Side-chain swaps in a minibinder against a pyridoxamine 5'-phosphate oxidase domain protein

The target was a pyridoxamine 5'-phosphate oxidase N-terminal domain-containing protein.

Target sequence: MTGNDERREALLRLLTEVDGGVLVTLKKDGRPQLSNVNHAYDPDQRLIRVSITDDRAKTRNLRRDPRAAYHVTSADRWSWTVAEGTAELTPVATDPHDDTVRELVDLYRAVRGEHPDWDDFRAAMVRDRRLVLRLPVEHVYGQPAAGPRPAPAKPSGEREGDA

Starting binder sequence: GMTEREALEAALRVIQNPMYNLLPKIFVPGEEDRELVDELDRRFPQFSDIYEALRRGGDADEIFILIKERLREL

Here is the predicted structure of the unmutated complex.
């Protein structure tokens, strides 16, 4: 267990602590394209999942060049993480019970909980031509949070920079 | 023109992001949302409870259920 491993784990933890960030894909001319998305992070697989639609620029970009980055920031902006990887895309949803829609249901449940009408949700995934972006985390960098922070018992004070 | 079913389905699209995307389940109406709701209200004033809910915003699941209940009654 090294300090570099601890730093990497702290960076990865932010992916679990927030559910939204900026996806960066590459346009045909190599210029980055940035967009706000929401995600789930599976720490066991080190896998970021995002719901996207077939007709968006980010989707076309990833089909041409699967290199992607994902930037998340803590609510107070003092820590941030960039995850880099090679994106994998599922097929577009074409049937309310296909494997893509099953993964979209699992993704929604992980991020938002139960949908009030799963049949309606499944139909919408097909109607909107949704698919899952899978981004395995191959490399991370950023600014991790400081070590364990005092609980929000409004700063304990005795350890807050008073040295 | 537009039927009552189509009007309710258009109302449902106003909240589509929290219902079908991974956004938080709190609906916050934007300017385009208000314009659409005003047009629906002019054409189909009988769904006033839905338009008030859409204008106020809030829990997207509650708004969704309200619209779906009206759709079931058609």
């Amino acid at each position: 267990m090294t300090g570099n491993d601890e730093r990497r784990e702290a960076l990865l933890r932010l992916l679990t602590e927030v559910d939204g960030g900026v996806l960066v894909t590459l346009k045909k001319d190599g210029r980055p394209q940035l967009s706000n998305v929401n995600h789930a992070y599976d720490p066991d697989q080190r896998l970021i999942r995002v719901s996207i639609t077939d007709d968006r620029a980010k989707t076309r970009n990833l089909r041409r060049d699967p290199r992607a980055a994902y930037h998340v920031t803590s609510a107070d902006r003092w820590s941030w993480t960039v995850a880099e990887g090679t994106a994998e895309l599922t097929p577009v949803a074409t049937d309310p019970h296909d494997d893509t829609v099953r993964e979209l249901v699992d993704l929604y449940r992980a991020v938002r909980g139960e949908h009030p009408d799963w049949d309606d949700f499944r139909a919408a995934m097909v109607r909107d031509r949704r698919l899952v972006l899978r981004l395995p985390v191959e490399h991370v960098y950023g600014q991790p949070a400081a070590g364990p922070r005092p609980a929000p018992a409004k700063p304990s004070g005795e350890r807050e920079g008073d040295a | 023109g537009m039927t009552e079913r189509e009007a309710l389905e258009a109302a449902l699209r106003v909240i589509q992001n929290p219902m079908y995307n991974l956004l938080p389940k709190i609906f916050v109406p934007g300017e385009e949302d208000r314009e659409l709701v005003d047009e629906l209200d002019r054409r189909f004033p009988q769904f006033s409870d839905i338009y008030e809910a859409l204008r106020r915003g809030g829990d997207a699941d509650e708004i969704f259920i309200l619209i779906k209940e009206r759709l079931r009654e058609l």

All structures were models, and every effect on binding was computed from them rather than measured.

The first candidate made the swaps R13D and K25Q in the starting binder, which served as the baseline. R13, in helix 1, had no lasting target contact, while loop residue K25 lay against target Y108 and R112 and hydrogen-bonded to the E114 backbone. The pair was predicted to be deleterious and was dropped. Q25 engaged only R112, and the binder shifted, its M19 leaving target H115 and P116. Glutamine may have lacked the reach of lysine.

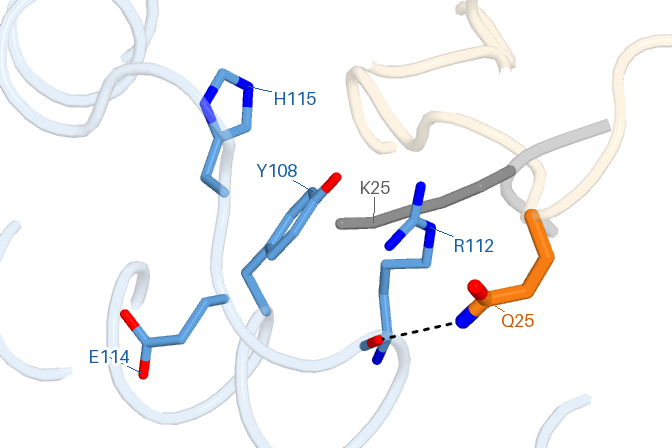
K25Q beside target Y108, R112 and E114, with the old side chain gray, the new one orange and target residues blue. In every panel, a dashed line is a polar contact in that particular model; the text counts only contacts that most of the models share.

L23A and K25P both altered the binder loop, where the L23 backbone hydrogen-bonded to target R112 and K25 rested on the same arginine. The predicted effect was strongly deleterious, and the baseline stood. No reliable binding arrangement emerged. Proline restricts the backbone and lacks an amide hydrogen, so it may have distorted the loop.

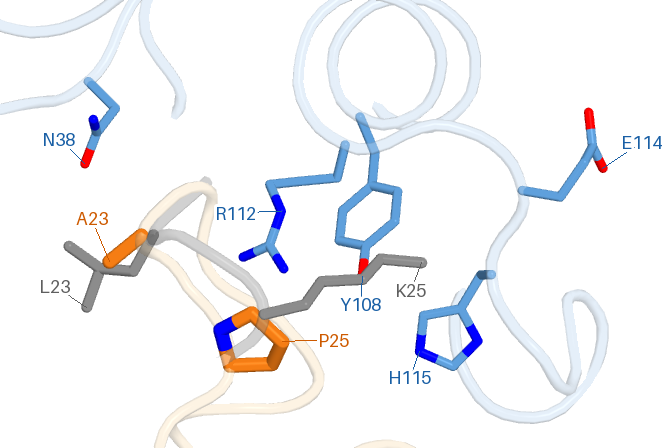
K25P and L23A near target Y108, R112 and E114.

Next came L22M with D61Y. Binder L22 sat among target N38, S51, L107, Y108 and V111, and D61, in binder helix 4, touched target P116. This candidate was predicted to be highly deleterious and was set aside, with its position on the target uncertain. Flexible methionine may have fitted the largely nonpolar pocket less snugly than branched leucine, or tyrosine may have crowded P116.

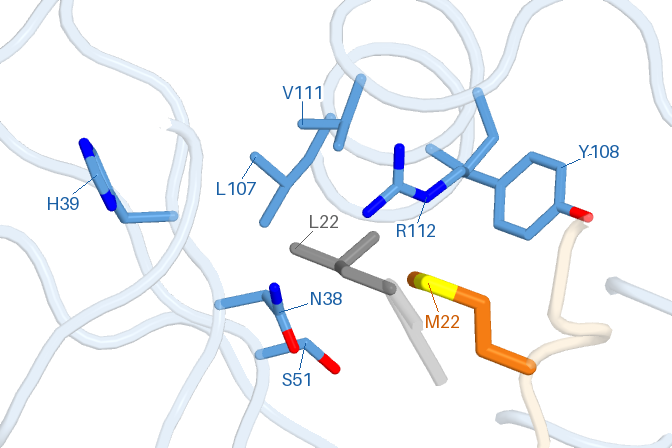
L22M, overlaid on the earlier pose, among target N38, S51, L107, Y108 and V111.

L12Y changed a helix 1 residue that only grazed target D120, and L23T changed a loop residue whose backbone bonded to target R112. Together they were predicted to be severely deleterious, and neither was kept. The complex could not be modelled with confidence. Threonine branches close to the backbone and might have disfavored the loop's shape, although the added bulk at position 12 could also have mattered.

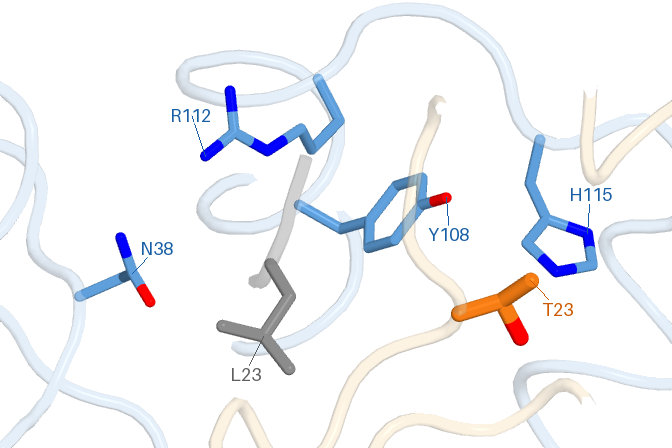
L23T, overlaid on the earlier pose, near target N38, Y108 and R112.

Another candidate combined P18D, Y20F and K68Y. The binder's P18 backbone bonded to target Y108. Its Y20 lay against target F121, A124 and M125 and hydrogen-bonded to D120, and its K68 formed salt bridges with target D117 and D120. The prediction was strongly deleterious, leaving the baseline unchanged. No dependable contacts could be read, but removing both the hydroxyl and the positive charge plausibly deprived D120 of its partners.

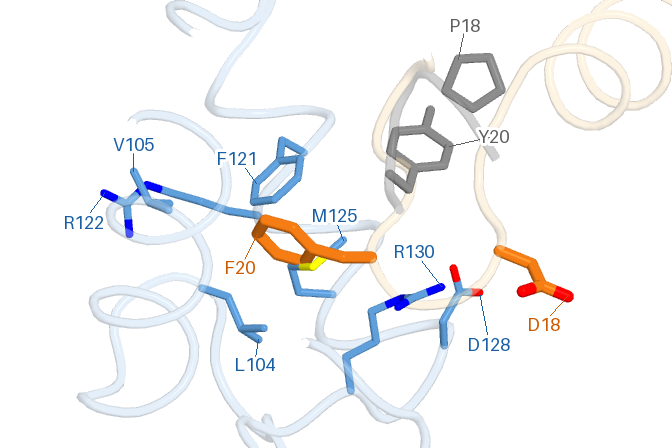
Y20F and P18D, overlaid on the earlier pose, with target F121, M125, D128 and R130.

L22F and D61V replaced the leucine nestled by target L107, Y108 and V111 and the aspartate beside target P116. They were predicted to be very deleterious and were discarded. The binder found no convincing placement. A rigid ring may have been too large for the pocket, and valine removed a charge. As with methionine, a nonpolar replacement did not guarantee a fit.

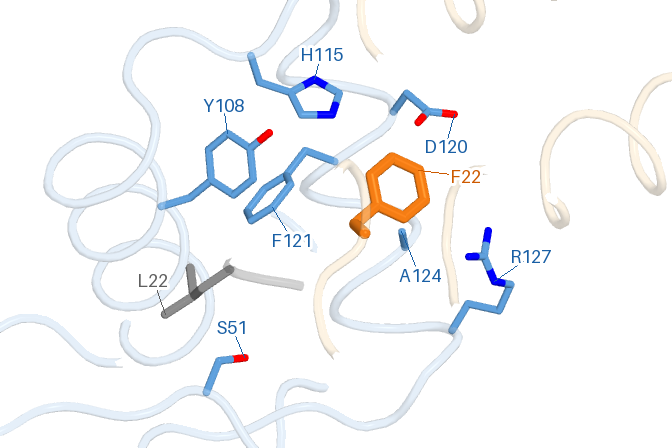
L22F, overlaid on the earlier pose, with target S51, Y108, H115 and F121.

R13I and K25H returned to the binder arginine without a steady partner and the lysine spanning target Y108, R112 and E114. A large deleterious effect was predicted, so the baseline remained. The binding geometry was unresolved. Histidine, like glutamine, is shorter than lysine and mostly uncharged, but both candidates also removed R13, so the cause could lie at either position.

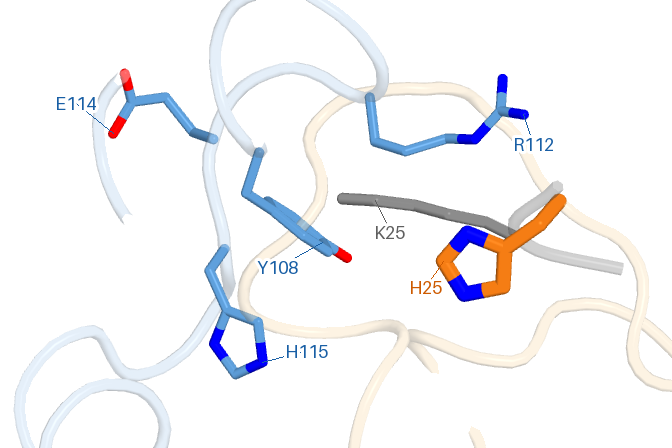
K25H, overlaid on the earlier pose, near target Y108, R112 and E114.

L12V and L23G trimmed the leucine that brushed target D120 and the one whose backbone bonded to target R112. The swaps were predicted to be beneficial and entered the baseline. V12 had no lasting contact, and G23 kept the backbone bond. Binder N21 gained a hydrogen bond to target R130, while binder P24 eased away from R112. Glycine permits backbone angles that other residues resist and may have let the loop settle, though it was not tested alone.

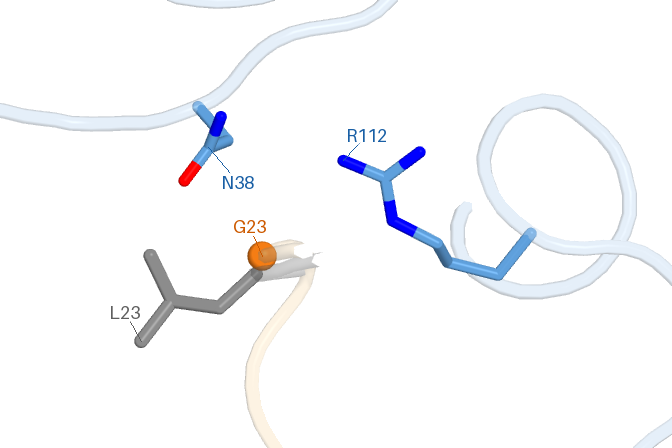
L23G beside target N38 and R112.

The next candidate carried Y51F, F64Y and I65R. Binder Y51, in helix 3, made no steady target contact. In helix 4, F64 lay along target H115, P116, D117 and D120, and I65 touched P116. This set was predicted to be beneficial, and all three swaps were carried forward. Y64 still covered H115 through D117 and now hydrogen-bonded to D120, R65 stayed on P116, and F51 remained unengaged. Giving the carboxylate a hydroxyl partner while preserving the ring was a plausible contribution.

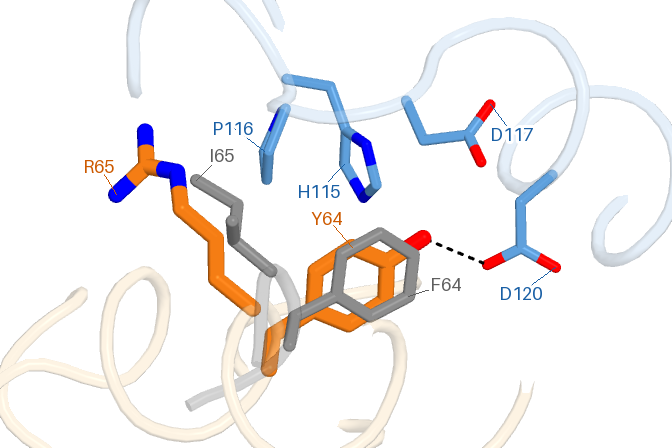
F64Y and I65R with target H115, P116, D117 and D120.

P18V and N21L altered the end of binder helix 1, where the P18 backbone bonded to target Y108 and N21 to target R130. The combination was predicted to be strongly deleterious and was not retained. It gave no trustworthy complex. Leucine resembles asparagine in size but has no side-chain amide, which may have cost the bond to R130.

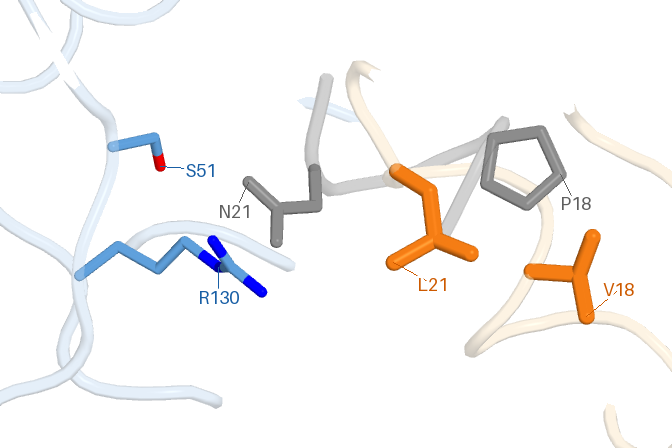
N21L and P18V near target S51 and R130.

G23Y and D61H placed rings at the glycine bonded to target R112 and the aspartate touching target P116. Their predicted effect was sharply deleterious, and the baseline held. With the binder's placement in doubt, the reason could only be inferred: tyrosine may have crowded the loop or taken away the freedom that glycine allowed.

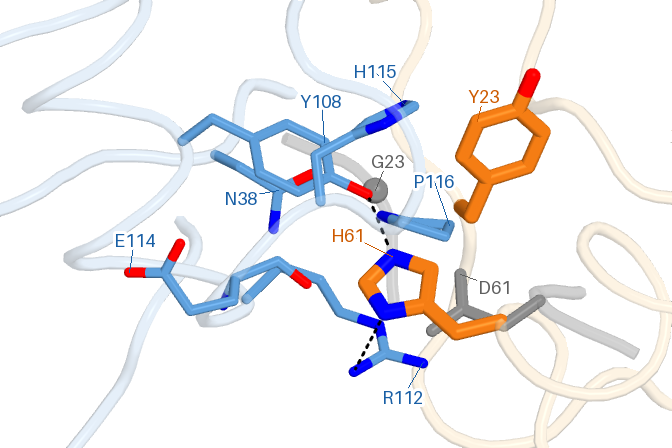
D61H and G23Y with target Y108, R112, E114 and P116.

In N21G with G23S, the binder gave up the side chain bonded to target R130 and added a small one where its backbone met target R112. This was predicted to be highly deleterious and was abandoned. No clear binding mode appeared. The result was consistent with a need for the amide at position 21, which both leucine and glycine lack, although serine may also have strained the loop.

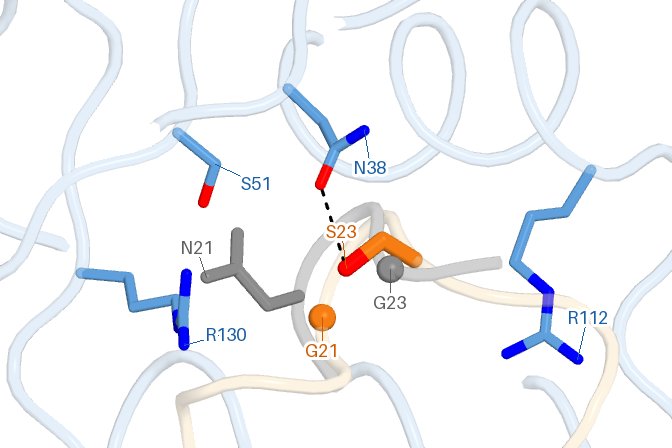
N21G and G23S near target N38, S51, R112 and R130.

Y64F and K68R changed the helix 4 partners of target D120, which accepted a hydrogen bond from Y64 and formed a salt bridge with K68. Though conservative, the swaps were predicted to be severely deleterious and were dropped. The modelled arrangement was unreliable. Phenylalanine had been compatible with binding in earlier models, so the lost hydroxyl seemed an incomplete explanation, and arginine's broader charged group may have fitted poorly.

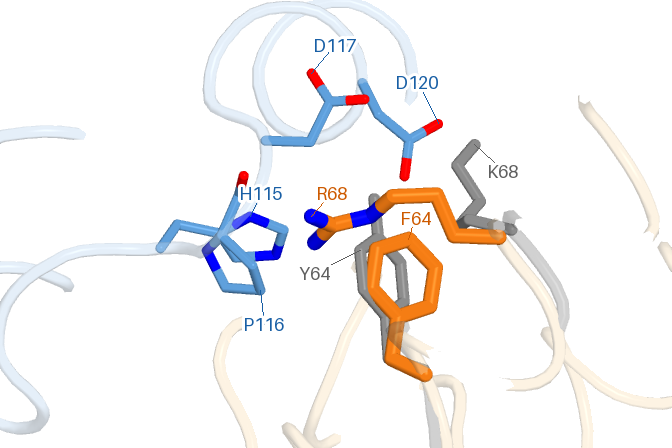
Y64F and K68R, overlaid on the earlier pose, with target H115, P116, D117 and D120.

N21L, L22M and K25L were made together. Binder N21 had bonded to target R130, L22 had filled the pocket by target L107 and V111, and K25 had leaned on target Y108 and R112. The prediction was deleterious by a wide margin, and none was kept. The binder had no settled position. N21L and L22M had each appeared in an unfavorable candidate before, suggesting that this stretch was sensitive to both polarity and shape.

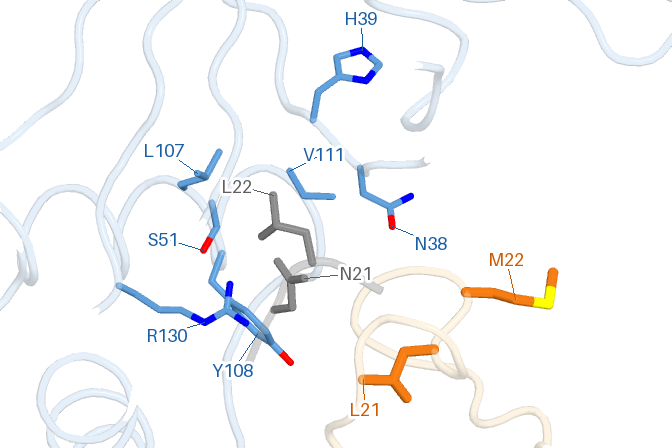
L22M and N21L, overlaid on the earlier pose, with target N38, L107, Y108, V111 and R130.

L22M, G23D and P24M rewrote consecutive loop residues: the pocket leucine, the glycine bonded to target R112, and a proline that skimmed target N38 and R112. They were predicted to be strongly deleterious, so the baseline was unchanged. No credible interface formed. Aspartate might in principle pair with R112, but disturbing the loop's shape probably outweighed any attraction.

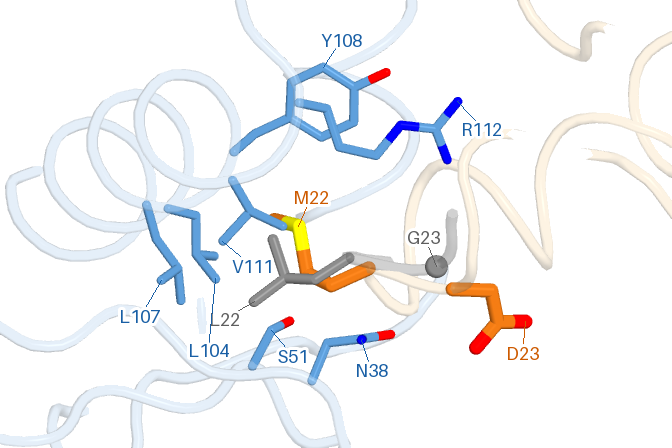
L22M and G23D among target N38, L107, Y108, V111 and R112.

Y64W and K68V replaced the binder tyrosine lying along target H115 through D117 and the nearby lysine, both bonded to target D120. A heavily deleterious effect was predicted, and the pair was set aside. New contacts could not be assigned with confidence. Valine cannot form a salt bridge and tryptophan places its donor differently, so D120 was probably left poorly partnered.

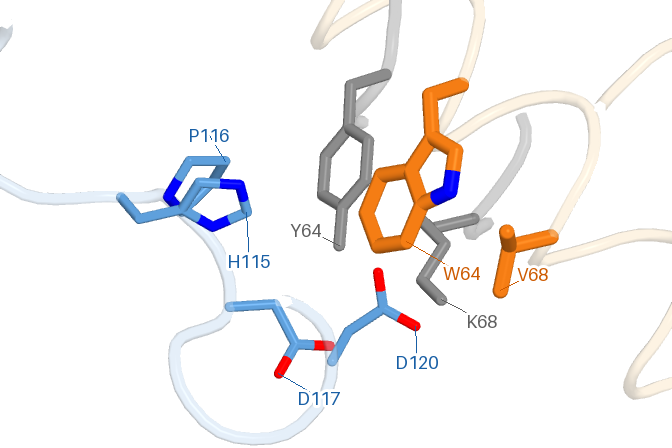
Y64W and K68V beside target H115, P116, D117 and D120.

P18W came with G30S. The binder's P18 backbone had bonded to target Y108, whereas its loop residue G30 had no regular contact. This candidate was predicted to be beneficial and became the baseline. W18 only brushed target R112, and S30 found no partner. The binder shifted, however: its M19 left target H115 and P116, its Q16 bonded to target D120, and its R13 came against target R127 despite their like charges. The new side chains' own contacts did not explain the gain, which may have come from the repositioning.

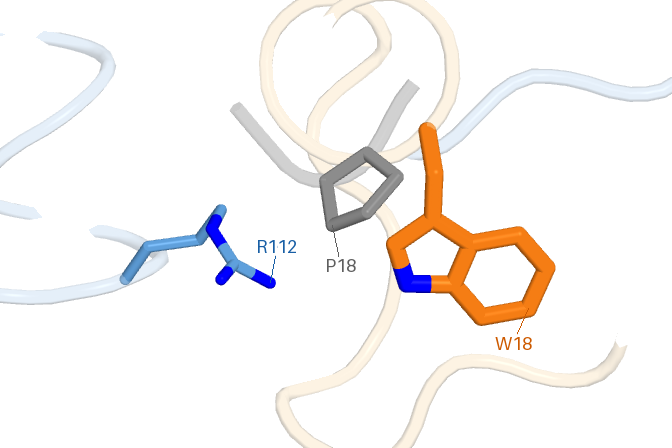
P18W near target R112.

D61E and K68E then altered helix 4. In this baseline, binder D61 formed a salt bridge with target R112 and touched P116, while binder K68 paired with target D120. The swaps were predicted to be very deleterious and were discarded. E61 stayed on P116 but lost its salt bridge, and E68 put a negative charge close to D120. Broken ion pairs and added repulsion were the likely causes.

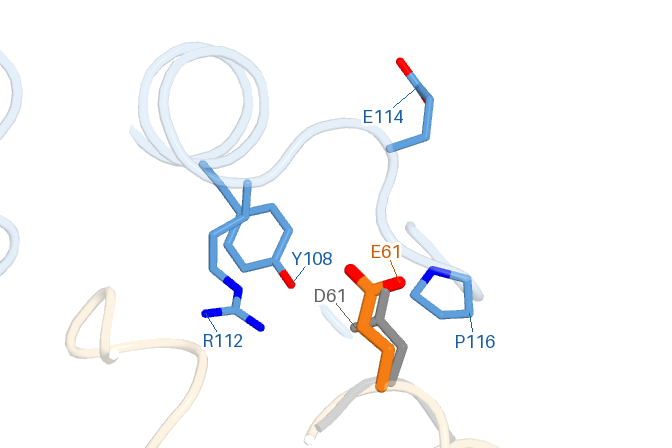
D61E with target Y108, R112, E114 and P116.

V12L and Q16E both lay in binder helix 1, where V12 had no steady contact and Q16 hydrogen-bonded to target D120 and R127. The pair was predicted to be beneficial and was adopted. The restored L12 remained unengaged, and E16 formed a salt bridge with R127 in place of glutamine's bonds. That charge pairing probably helped, even though binder L22 lost a backbone bond to target N38.

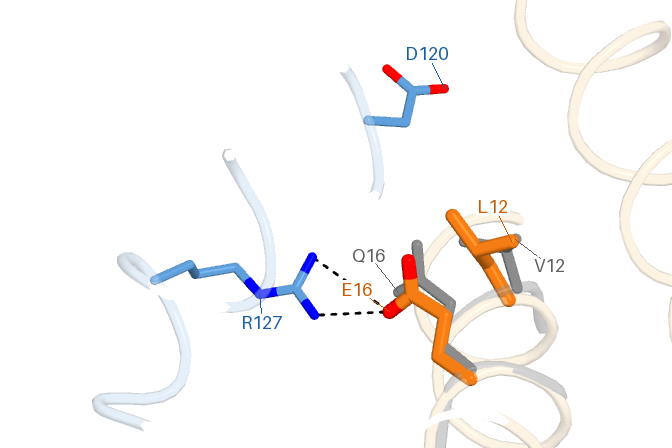
Q16E and V12L near target D120 and R127.

This candidate was the best overall, with a confidently modelled interface and predicted binding far better than that of the start. It carried Q16E, P18W, L23G, G30S, Y51F, F64Y and I65R.

Final binder sequence: GMTEREALEAALRVIENWMYNLGPKIFVPSEEDRELVDELDRRFPQFSDIFEALRRGGDADEIYRLIKERLREL

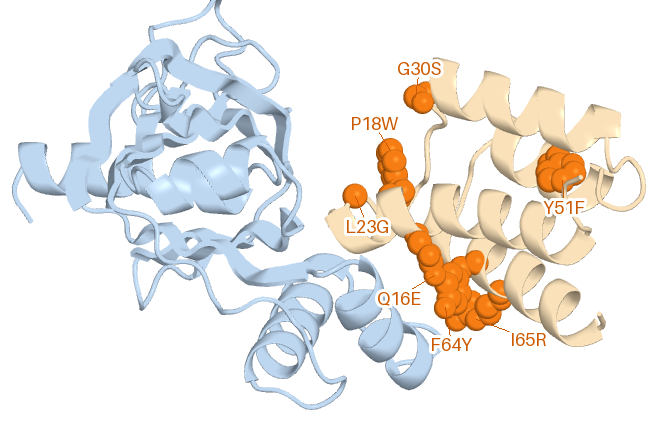
The final complex, with the target pale blue, the binder pale orange and side chains that differ from the start as orange spheres.

The predictions favored a binder whose residues 20 to 24 fitted closely against the target. In the final model, the aromatic Y20 lay among target Y108, H115, F121, A124 and M125, the polar N21 bonded to target R130, and the branched L22 filled the pocket of target S51, L107, Y108 and V111. Binder G23 and P24 offered their backbones to target R112, with glycine the favored residue at 23 and binder M19 resting on the same arginine.

Around this core, the predictions favored complementary charges and hydrogen bonds: glutamate at binder position 16 for target R127, aspartate at 61 for target R112, and tyrosine at 64 with lysine at 68 for target D120. Binder Y64 and R65 also covered target P116. The predictions disfavored candidates that replaced L22 with methionine or phenylalanine, removed the N21 amide, exchanged G23, D61 or K68, or put a negative charge at 68 beside D120. Because every candidate combined swaps, these preferences were better supported as combinations than as rules for single positions.